# Tuning an antibody Fv against a bacterial protein-tyrosine-phosphatase

The starting design is an antibody Fv whose heavy (VH) and light (VL) variable domains sit mainly on surface loops of a bacterial protein-tyrosine-phosphatase. All structures and binding outcomes here are computed rather than measured.

Target: MSQTNHQPIRVLFVCLGNICRSPLAEGVFRKLVDEAGLTAHFEIDSAGTGPWHVGEPADRRMQRTARRHGVDLSGHVARQLGREDLARYDHIYVMDRENLEDVLRLDRDGRFRHKVELFRTFDPEPGDGEVPDPYYGGERGFEEVYQIVERTARRLLEHLVSLYKLKETADLSR

Starting design: VH: EVQLVQSGAEVKKPGASVKVSCKASGYTFTDYSMHWVRQAPGQGLEWMGRINPNSGDTNYAQKFQGRVTMTRDTSISTAYMELSRLRSDDTAVYYCARSDYIYWGQGTLVTVSS VL: QSVLTQPPSVSEAPRQRVTISCSGSSSNIGGFILHWYQQLPGKAPKLLIYYYKHRLAGVSDRFSGSKSGTSASLAISGLQSEDEADYYCAALYLYSFELVFGGGTKLTVL

Folding the sequences together gives this model.
């Protein structure tokens, strides 16, 4: 019996606090998915490895930068990554190697490690392979992170479209 | 500039209560949780609890459950920590710290002595 | 209960390099992250290094952090008299709000 392809592709973006990098990646990826007419194919969320910002909105500086580029993060509420997320999501993209280590530590049996990889591996200009944490820097850092995330998210969408053999719909014809 | 300014030192007798305030400035008070942490003389820090100033939701360390109450007044950007039924081993410096743990209050020494 | 072990003191001459170690002995689900703080007498802890190795903006590049297994190290190069302080590693547990400091290391610049 073949399985149907009606289930969405579940994508989770993960950083430390879930107030800067991962909400931005979620918002940018969602925007690109919607623009490609693929909204029904994806379930998209973000989470943080640490608890300290749980219940907080996205960082206001990140929100300002995102808004300049047409990405609305104003509804975001930070949450902590749970073990249930490892089972639920098909693809888990972490922002840096410290995030990767923390997620894999949560996966004590190693059952889900195949789902977890560095987000920036999809960036055509990969740098050190990490998305820098802008929290402790100036406003220029938030714009740099946006550019990295946007480039990377575009290639990620192309990759997932190819991997799942999706067909883009009418919104691309506009 | 982000600042957390706490109320002044207090001397209390065993069995009393103390309420420490933490006034925030330089950021949107409701965007960040506030944590309360204490440090006994010569010891490490001990987390007491946190409050989300937007919702008022709290989480307390089990050790302090039933003795600690954390509140806030969003109109004056001030968080409060009240510890009741004080005993001598509650003598410590009490800090408020923003959820990023970069910004700390200056500390409030509470001395509990008979 | 988690214990973070630091040497009680270190000393070194001006302009030299010193390393302060921090060792943990337990883990919870998801582990912990580790920060380094400088604390002057009567002052709140001041964050220097977050998440093992990332320097807070405005902190001199003479300060660096590293990780090996459950151990972490703070290195201070080019020692200056103003570096004399107590230095703490602090564990922030990923599935608790708990913050645990090590016992502290008193740095003396000779």
């Amino acid at each position: 019996m073949s399985q149907t392809n009606h289930q969405p592709i579940r994508v989770l973006f993960v950083c430390l606090g879930n107030i800067c990098r991962s909400p931005l990646a979620e918002g940018v990826f969602r925007k690109l998915v919607d623009e490609a007419g693929l909204t029904a194919h994806f379930e998209i969320d973000s989470a943080g490895t640490g608890p300290w910002h749980v219940g907080e909105p996205a960082d206001r500086r990140m929100q300002r930068t995102a808004r300049r580029h047409g990405v609305d993060l104003s509804g975001h509420v930070a949450r902590q990554l749970g073990r249930e997320d490892l089972a639920r999501y098909d693809h888990i993209y972490v922002m840096d190697r410290e995030n990767l280590e923390d997620v894999l530590r949560l996966d004590r049996d190693g059952r889900f490690r195949h789902k977890v990889e560095l987000f920036r591996t999809f960036d055509p200009e990969p740098g050190d392979g990490e998305v820098p944490d802008p929290y402790y820097g100036g406003e220029r850092g938030f714009e740099e992170v946006y550019q990295i995330v946007e480039r990377t998210a575009r290639r990620l969408l192309e990759h997932l479209v190819s991997l799942y053999k999706l067909k883009e719909t009418a919104d691309l014809s506009r | 500039e982000v600042q957390l300014v706490q109320s002044g030192a207090e001397v209390k007798k065993p069995g009393a209560s103390v309420k420490v305030s933490c006034k925030a400035s330089g950021y949107t008070f409701t965007d960040y949780s506030m944590h309360w942490v204490r440090q006994a003389p010569g010891q490490g820090l001990e987390w007491m609890g946190r409050i989300n100033p937007n919702s008022g939701d709290t989480n307390y360390a089990q050790k302090f459950q039933g003795r600690v109450t954390m509140t806030r007044d969003t109109s004056i950007s001030t968080a409060y920590m009240e510890l009741s039924r004080l005993r001598s081993d509650d003598t410590a410096v009490y800090y408020c710290a923003r959820s990023d743990y970069i910004y700390w209050g200056q500390g409030t020494l509470v001395t509990v002595s008979s | 209960q988690s214990v973070l072990t630091q040497p009680p003191s270190v000393s070194e001459a001006p302009r030299q390099r010193v390393t302060i170690s921090c060792s943990g002995s337990s883990s919870n689900i998801g582990g912990f992250i580790l920060h380094w703080y400088q604390q002057l007498p009567g002052k709140a802890p001041k964050l220097l290094i977050y998440y093992y190795k990332h320097r807070l903006a405005g902190v001199s590049d003479r300060f660096s952090g590293s990780k090996s297994g459950t151990s972490a190290s703070l290195a201070i190069s080019g020692l200056q008299s103003e570096d004399e302080a107590d230095y703490y590693c602090a564990a922030l547990y990923l599935y608790s709000f708990e913050l645990v400091f090590g016992g502290g290391t008193k740095l003396t610049v000779l």

Numbering runs sequentially along each chain, without a standard antibody scheme. Binder residues carry VH or VL, and unmarked residues belong to the target.

The VH loops meet E56, P57, R60 and Y135. VL I33, VL L92 and VL L94 surround W52, while VH I102, VL Y50 and VL L56 gather around Y136. VL also reaches E98 and D102 on a helix. Each step modifies the best design so far and is compared with it.

## 1. VH S99N

This swap is expected to hurt. The CDR-H3 serine hydrogen-bonds to E56. Asparagine keeps that bond and also reaches W52, but neighboring VH D100 loses its hydrogen bond to Y135. The larger side chain may disturb the loop, and serine stays.

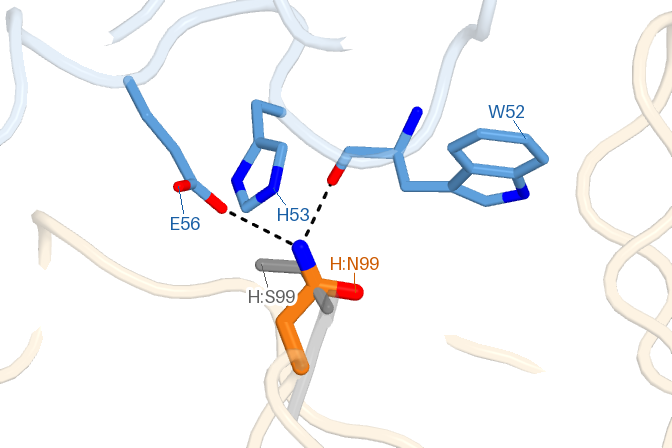
VH S99N near W52, H53 and E56, with the old side chain gray, the new one orange and target residues blue. Each close-up shows one of several predicted models, with close polar atoms joined by dashes; a bond that most other predictions lack is treated as absent in the text.

## 2. VH Y32R

Arginine here is expected to help. The CDR-H1 tyrosine packed on Y135, whereas arginine lies against E56 and forms salt bridges with E56 and D59. A long, positive side chain probably suits this acidic patch better. The swap is carried forward.

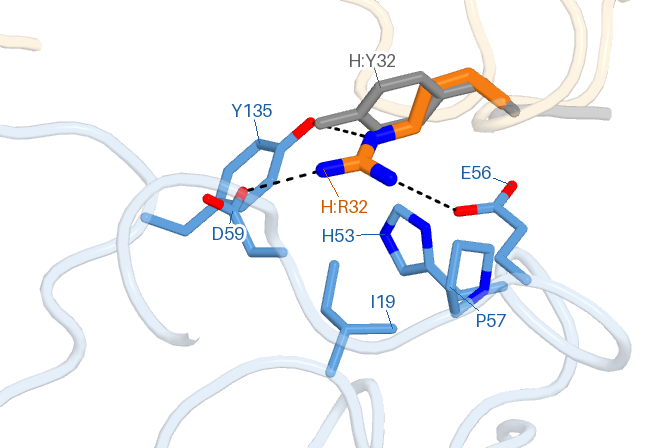
VH Y32R with E56, D59 and Y135.

## 3. VL L56I

The expected effect is neutral. Both side chains pack on Y136, so this CDR-L2 contact seems indifferent to where the chain branches. Leucine remains.

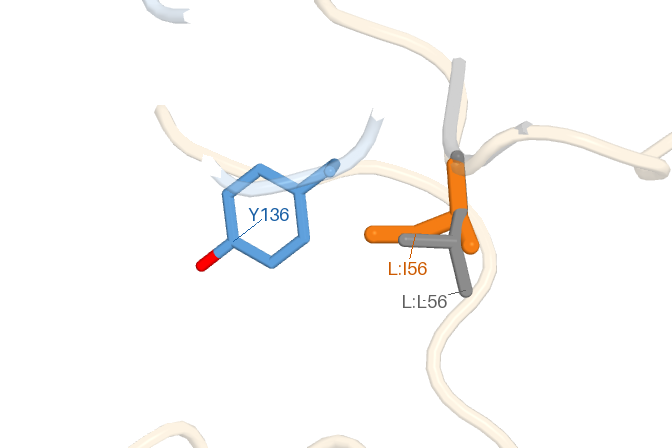
VL L56I beside Y136.

## 4. VH R32Y + VH I102D + VL L56P

Together these swaps are expected to hurt. Tyrosine gives up the salt bridges and only grazes E56 and D59, while the new aspartate and proline still contact Y136. Step 2 makes the lost arginine a likely cause, though the other swaps may contribute. None is kept.

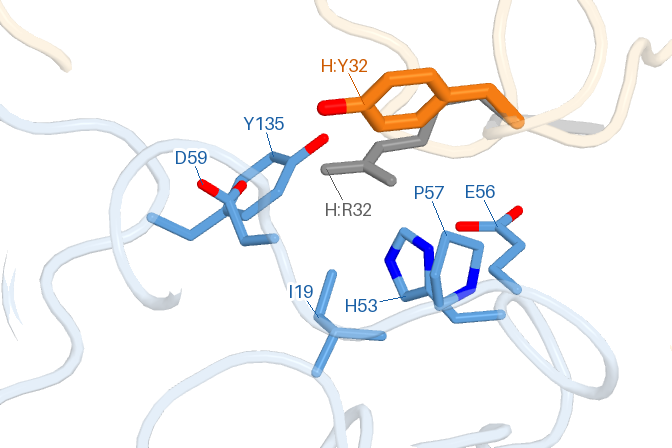
VH R32Y with E56, D59 and Y135.

## 5. VL G30R + VL Y95W + VL S96M

This set is expected to hurt. Tryptophan preserves the tyrosine's packing on Q80 and L106 but loses its hydrogen bond to the L81 backbone. The arginine and methionine hardly reach the target, so the added bulk seems to buy little. The set is dropped.

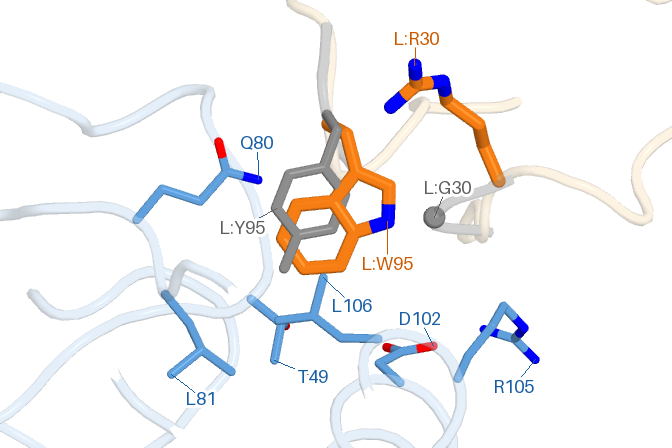
VL Y95W and VL G30R near Q80, L81, R105 and L106.

## 6. VL Y50L

Little change is expected. Leucine packs on Y136 as the framework tyrosine did, suggesting that this contact needs no aromatic ring. Elsewhere, VL K53 gains a salt bridge with E98 and VL F97 loses contact with W52. Tyrosine stays.

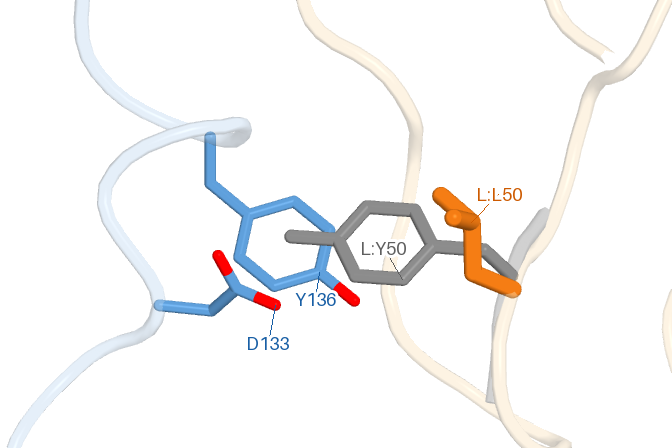
VL Y50L near D133 and Y136.

## 7. VH S33H

Histidine is expected to help. Like serine, it hydrogen-bonds to E56 through its own backbone, but it also packs on E56 and bonds to the backbone of W52 and V54. Its polar ring apparently reaches groups that serine is too short to use. It joins the best design so far.

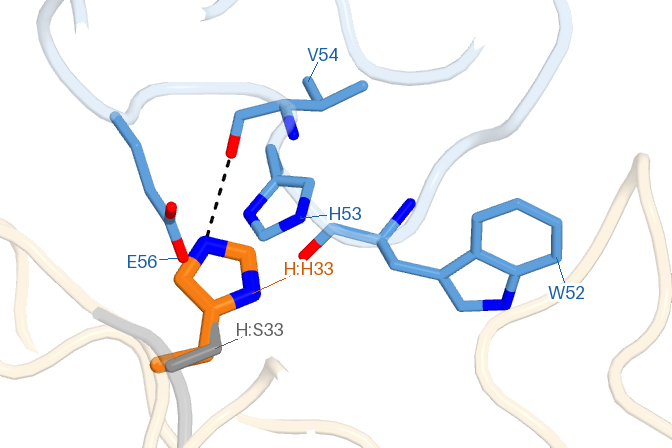
VH S33H with W52, H53, V54 and E56.

## 8. VH D31Y + VH I102T + VL L94N

These swaps are expected to hurt badly. Tyrosine packs on P57 and R60 but cannot replace the aspartate's salt bridge with R60. Threonine largely lets go of Y136, and asparagine loses the leucine's hold on W52, D102 and Q80. Any of these losses could matter, and all three swaps are discarded.

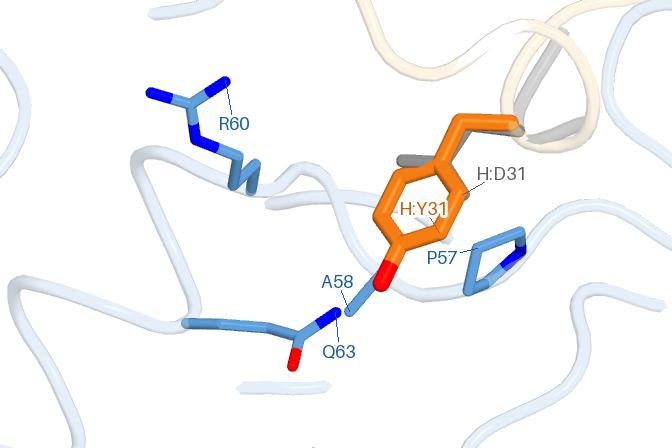
VH D31Y near P57 and R60.

## 9. VL L94I

This swap is expected to hurt. Isoleucine retains the W52 packing and the backbone hydrogen bond to Q80, but no longer touches D102. Branching closer to the backbone probably fits this CDR-L3 site less well, even though it made little difference in step 3. Leucine is retained.

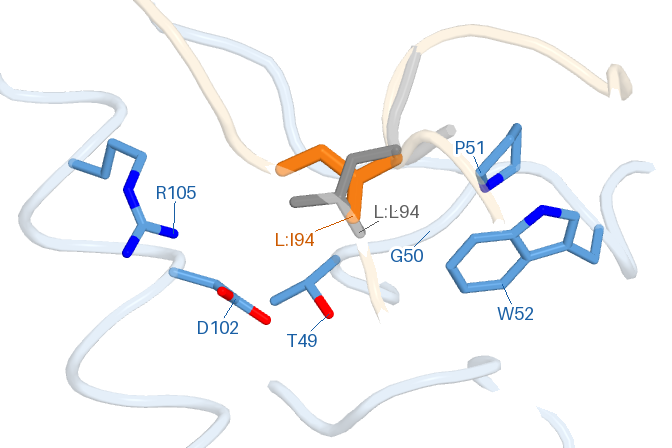
VL L94I with T49, W52 and D102.

## 10. VH R32L

Leucine is expected to hurt severely. The salt bridges with E56 and D59 vanish, with no lasting contact in their place. The pose shifts, and VL loses hydrogen bonds to E98 and D102. Arginine, which stays, appears to help position the whole Fv.

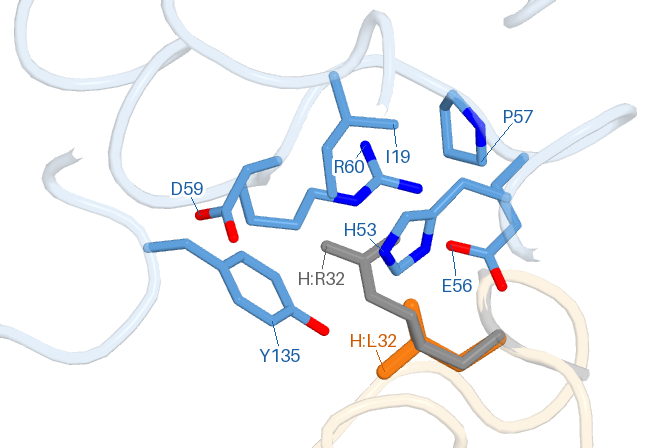
VH R32L near E56, D59 and Y135.

## 11. VH H33S + VH I102V + VL Y95F

The combination is expected to hurt greatly. Serine bonds to E56 but gives up the histidine's bonds to the W52 and V54 backbone. Valine still packs on Y136, while phenylalanine keeps L106 and loses Q80. Undoing step 7 probably explains part of the drop, and the set is rejected.

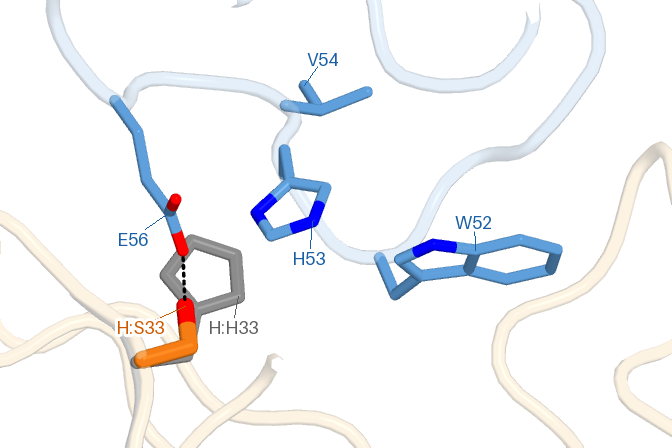
VH H33S with W52, V54 and E56.

## 12. VH D31G

Glycine is expected to hurt sharply. The aspartate packed on P57 and formed a salt bridge with R60. Without it the complex cannot be placed reliably, so new contacts are unknown. Lost charge pairing would fit step 8 too, although glycine may also loosen the loop. Aspartate stays.

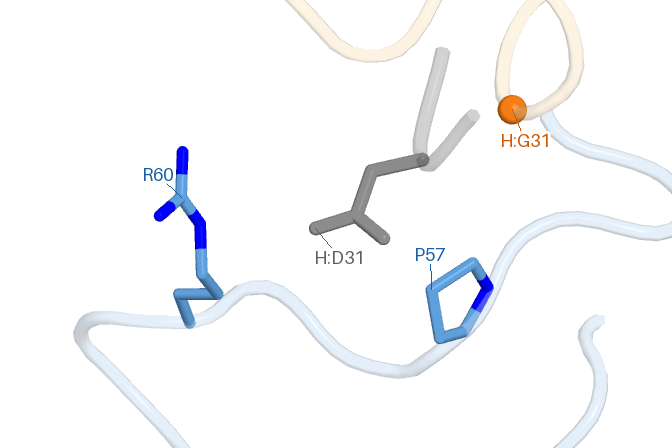
VH D31G beside P57 and R60.

## 13. VL F32R + VL Y51N + VL F97W

This trio is expected to help. VL F32 had no persistent contact, whereas arginine packs on W52 and forms salt bridges with E98 and D102. Asparagine gives up the tyrosine's packing on L16 and E98 and its hydrogen bond to D102. Tryptophan extends the phenylalanine's packing on P51 and W52 to V54.

Across the interface, VH R32 now pairs with D59 and hydrogen-bonds to Y135, though it sits near the like charge of R61. Better charge matching and broader packing are both plausible gains, but no swap can be credited alone. All three are carried forward.

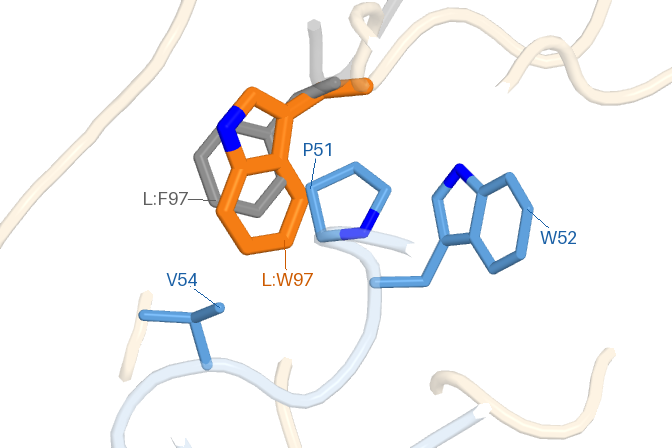
VL F97W with P51, W52 and V54.

## 14. VH R32Y + VH I102D + VL Y95S

These changes are expected to hurt heavily. The original residues engaged D59 and Y135, Y136, and Q80, respectively. The variant has no dependable pose, so its contacts cannot explain the result. The drop is consistent with earlier removals of VH R32, and nothing is kept.

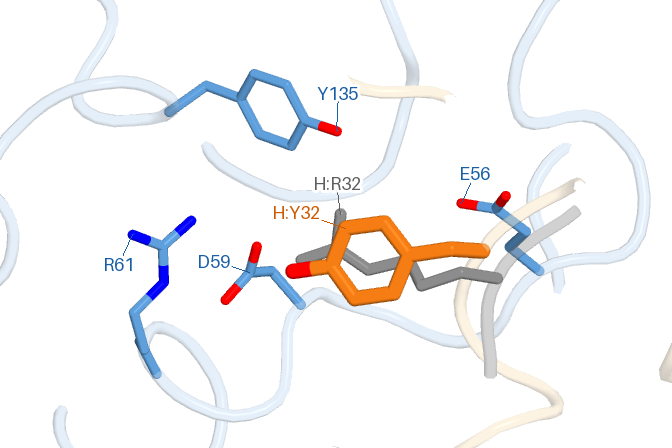
VH R32Y, laid onto the earlier design's pose, near E56, D59, R61 and Y135.

## 15. VH D57V + VL N51Y + VL W97F

This set is expected to hurt a great deal. Neither residue at VH position 57 holds the target. Tyrosine regains L16, but phenylalanine loses V54, and VL R32 loses its salt bridge with E98 while approaching positive R105. The VL arginine may therefore depend on the swaps that came with it, though the valine clouds that inference. The set is dropped.

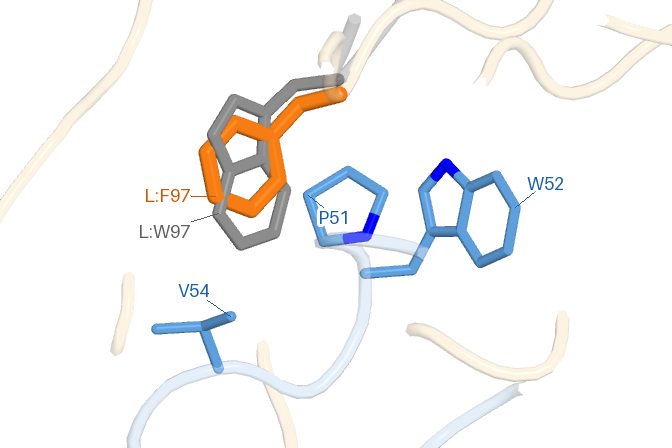
VL W97F with P51, W52 and V54.

## 16. VH N52F + VH S99Y + VL Y95A

These swaps are expected to hurt markedly. Phenylalanine packs on G55 and E56, where asparagine made little contact. Tyrosine trades the serine's hydrogen bond to E56 for packing on H53 and Y135, and alanine loses Q80. VH R32 also loses its salt bridge with D59, so the new rings may displace useful polar contacts. None is adopted.

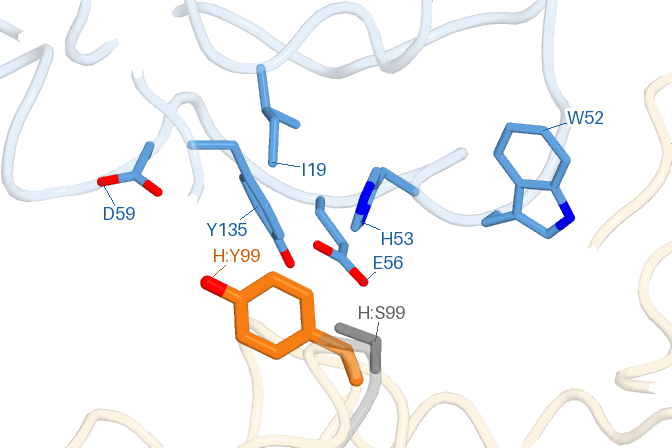
VH S99Y near H53, E56 and Y135.

## 17. VL I33G

This swap is expected to hurt strongly. The CDR-L1 isoleucine packed on L16 and W52, and glycine holds neither. It probably leaves a gap against this hydrophobic surface and makes the loop more flexible. Isoleucine stays.

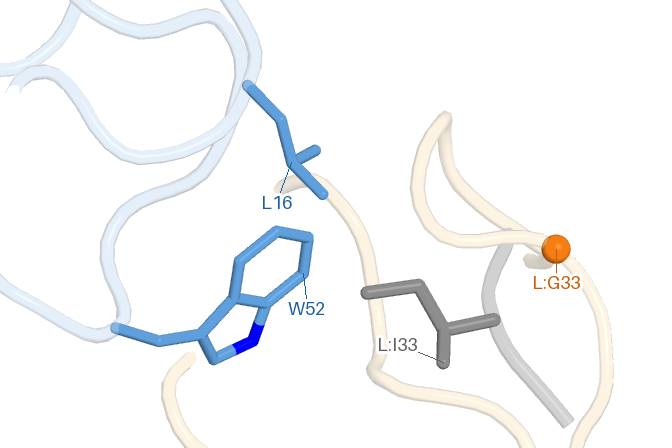
VL I33G beside L16 and W52.

## What this target wants from a binder

The best design overall comes from step 13 and carries VH Y32R + VH S33H + VL F32R + VL Y51N + VL F97W. It has a confidently modelled interface and is predicted to bind far better than the starting design.

Final design: VH: EVQLVQSGAEVKKPGASVKVSCKASGYTFTDRHMHWVRQAPGQGLEWMGRINPNSGDTNYAQKFQGRVTMTRDTSISTAYMELSRLRSDDTAVYYCARSDYIYWGQGTLVTVSS VL: QSVLTQPPSVSEAPRQRVTISCSGSSSNIGGRILHWYQQLPGKAPKLLIYNYKHRLAGVSDRFSGSKSGTSASLAISGLQSEDEADYYCAALYLYSWELVFGGGTKLTVL

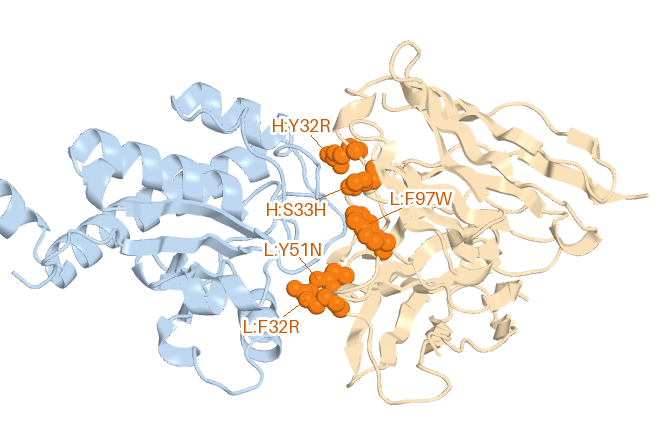
The whole final complex, with the target pale blue, the binder pale orange and side chains that differ from the start as orange spheres.

On VH, the predictions favor matched charges and polar contacts in CDR-H1: VH D31 opposite R60, VH R32 opposite the acidic E56 and D59 patch, and VH H33 against the backbone around V54. Nearby, they favor the small VH S99, which bonds to E56.

On VL, they favor hydrophobic packing around W52, with VL I33 also covering L16 and VL L94 keeping leucine's shape. VL R32, facing E98 and D102, is favored as a set with the small VL N51 and the broad VL W97. The Y136 contact looks more tolerant, accepting leucine at VL position 50 or isoleucine at VL position 56 without gain.

The predictions argue against removing the charges at VH positions 31 and 32, enlarging VH S99 or stripping the side chain from VL I33. Every set that replaces VL Y95 also fares worse, though that position is never tested alone.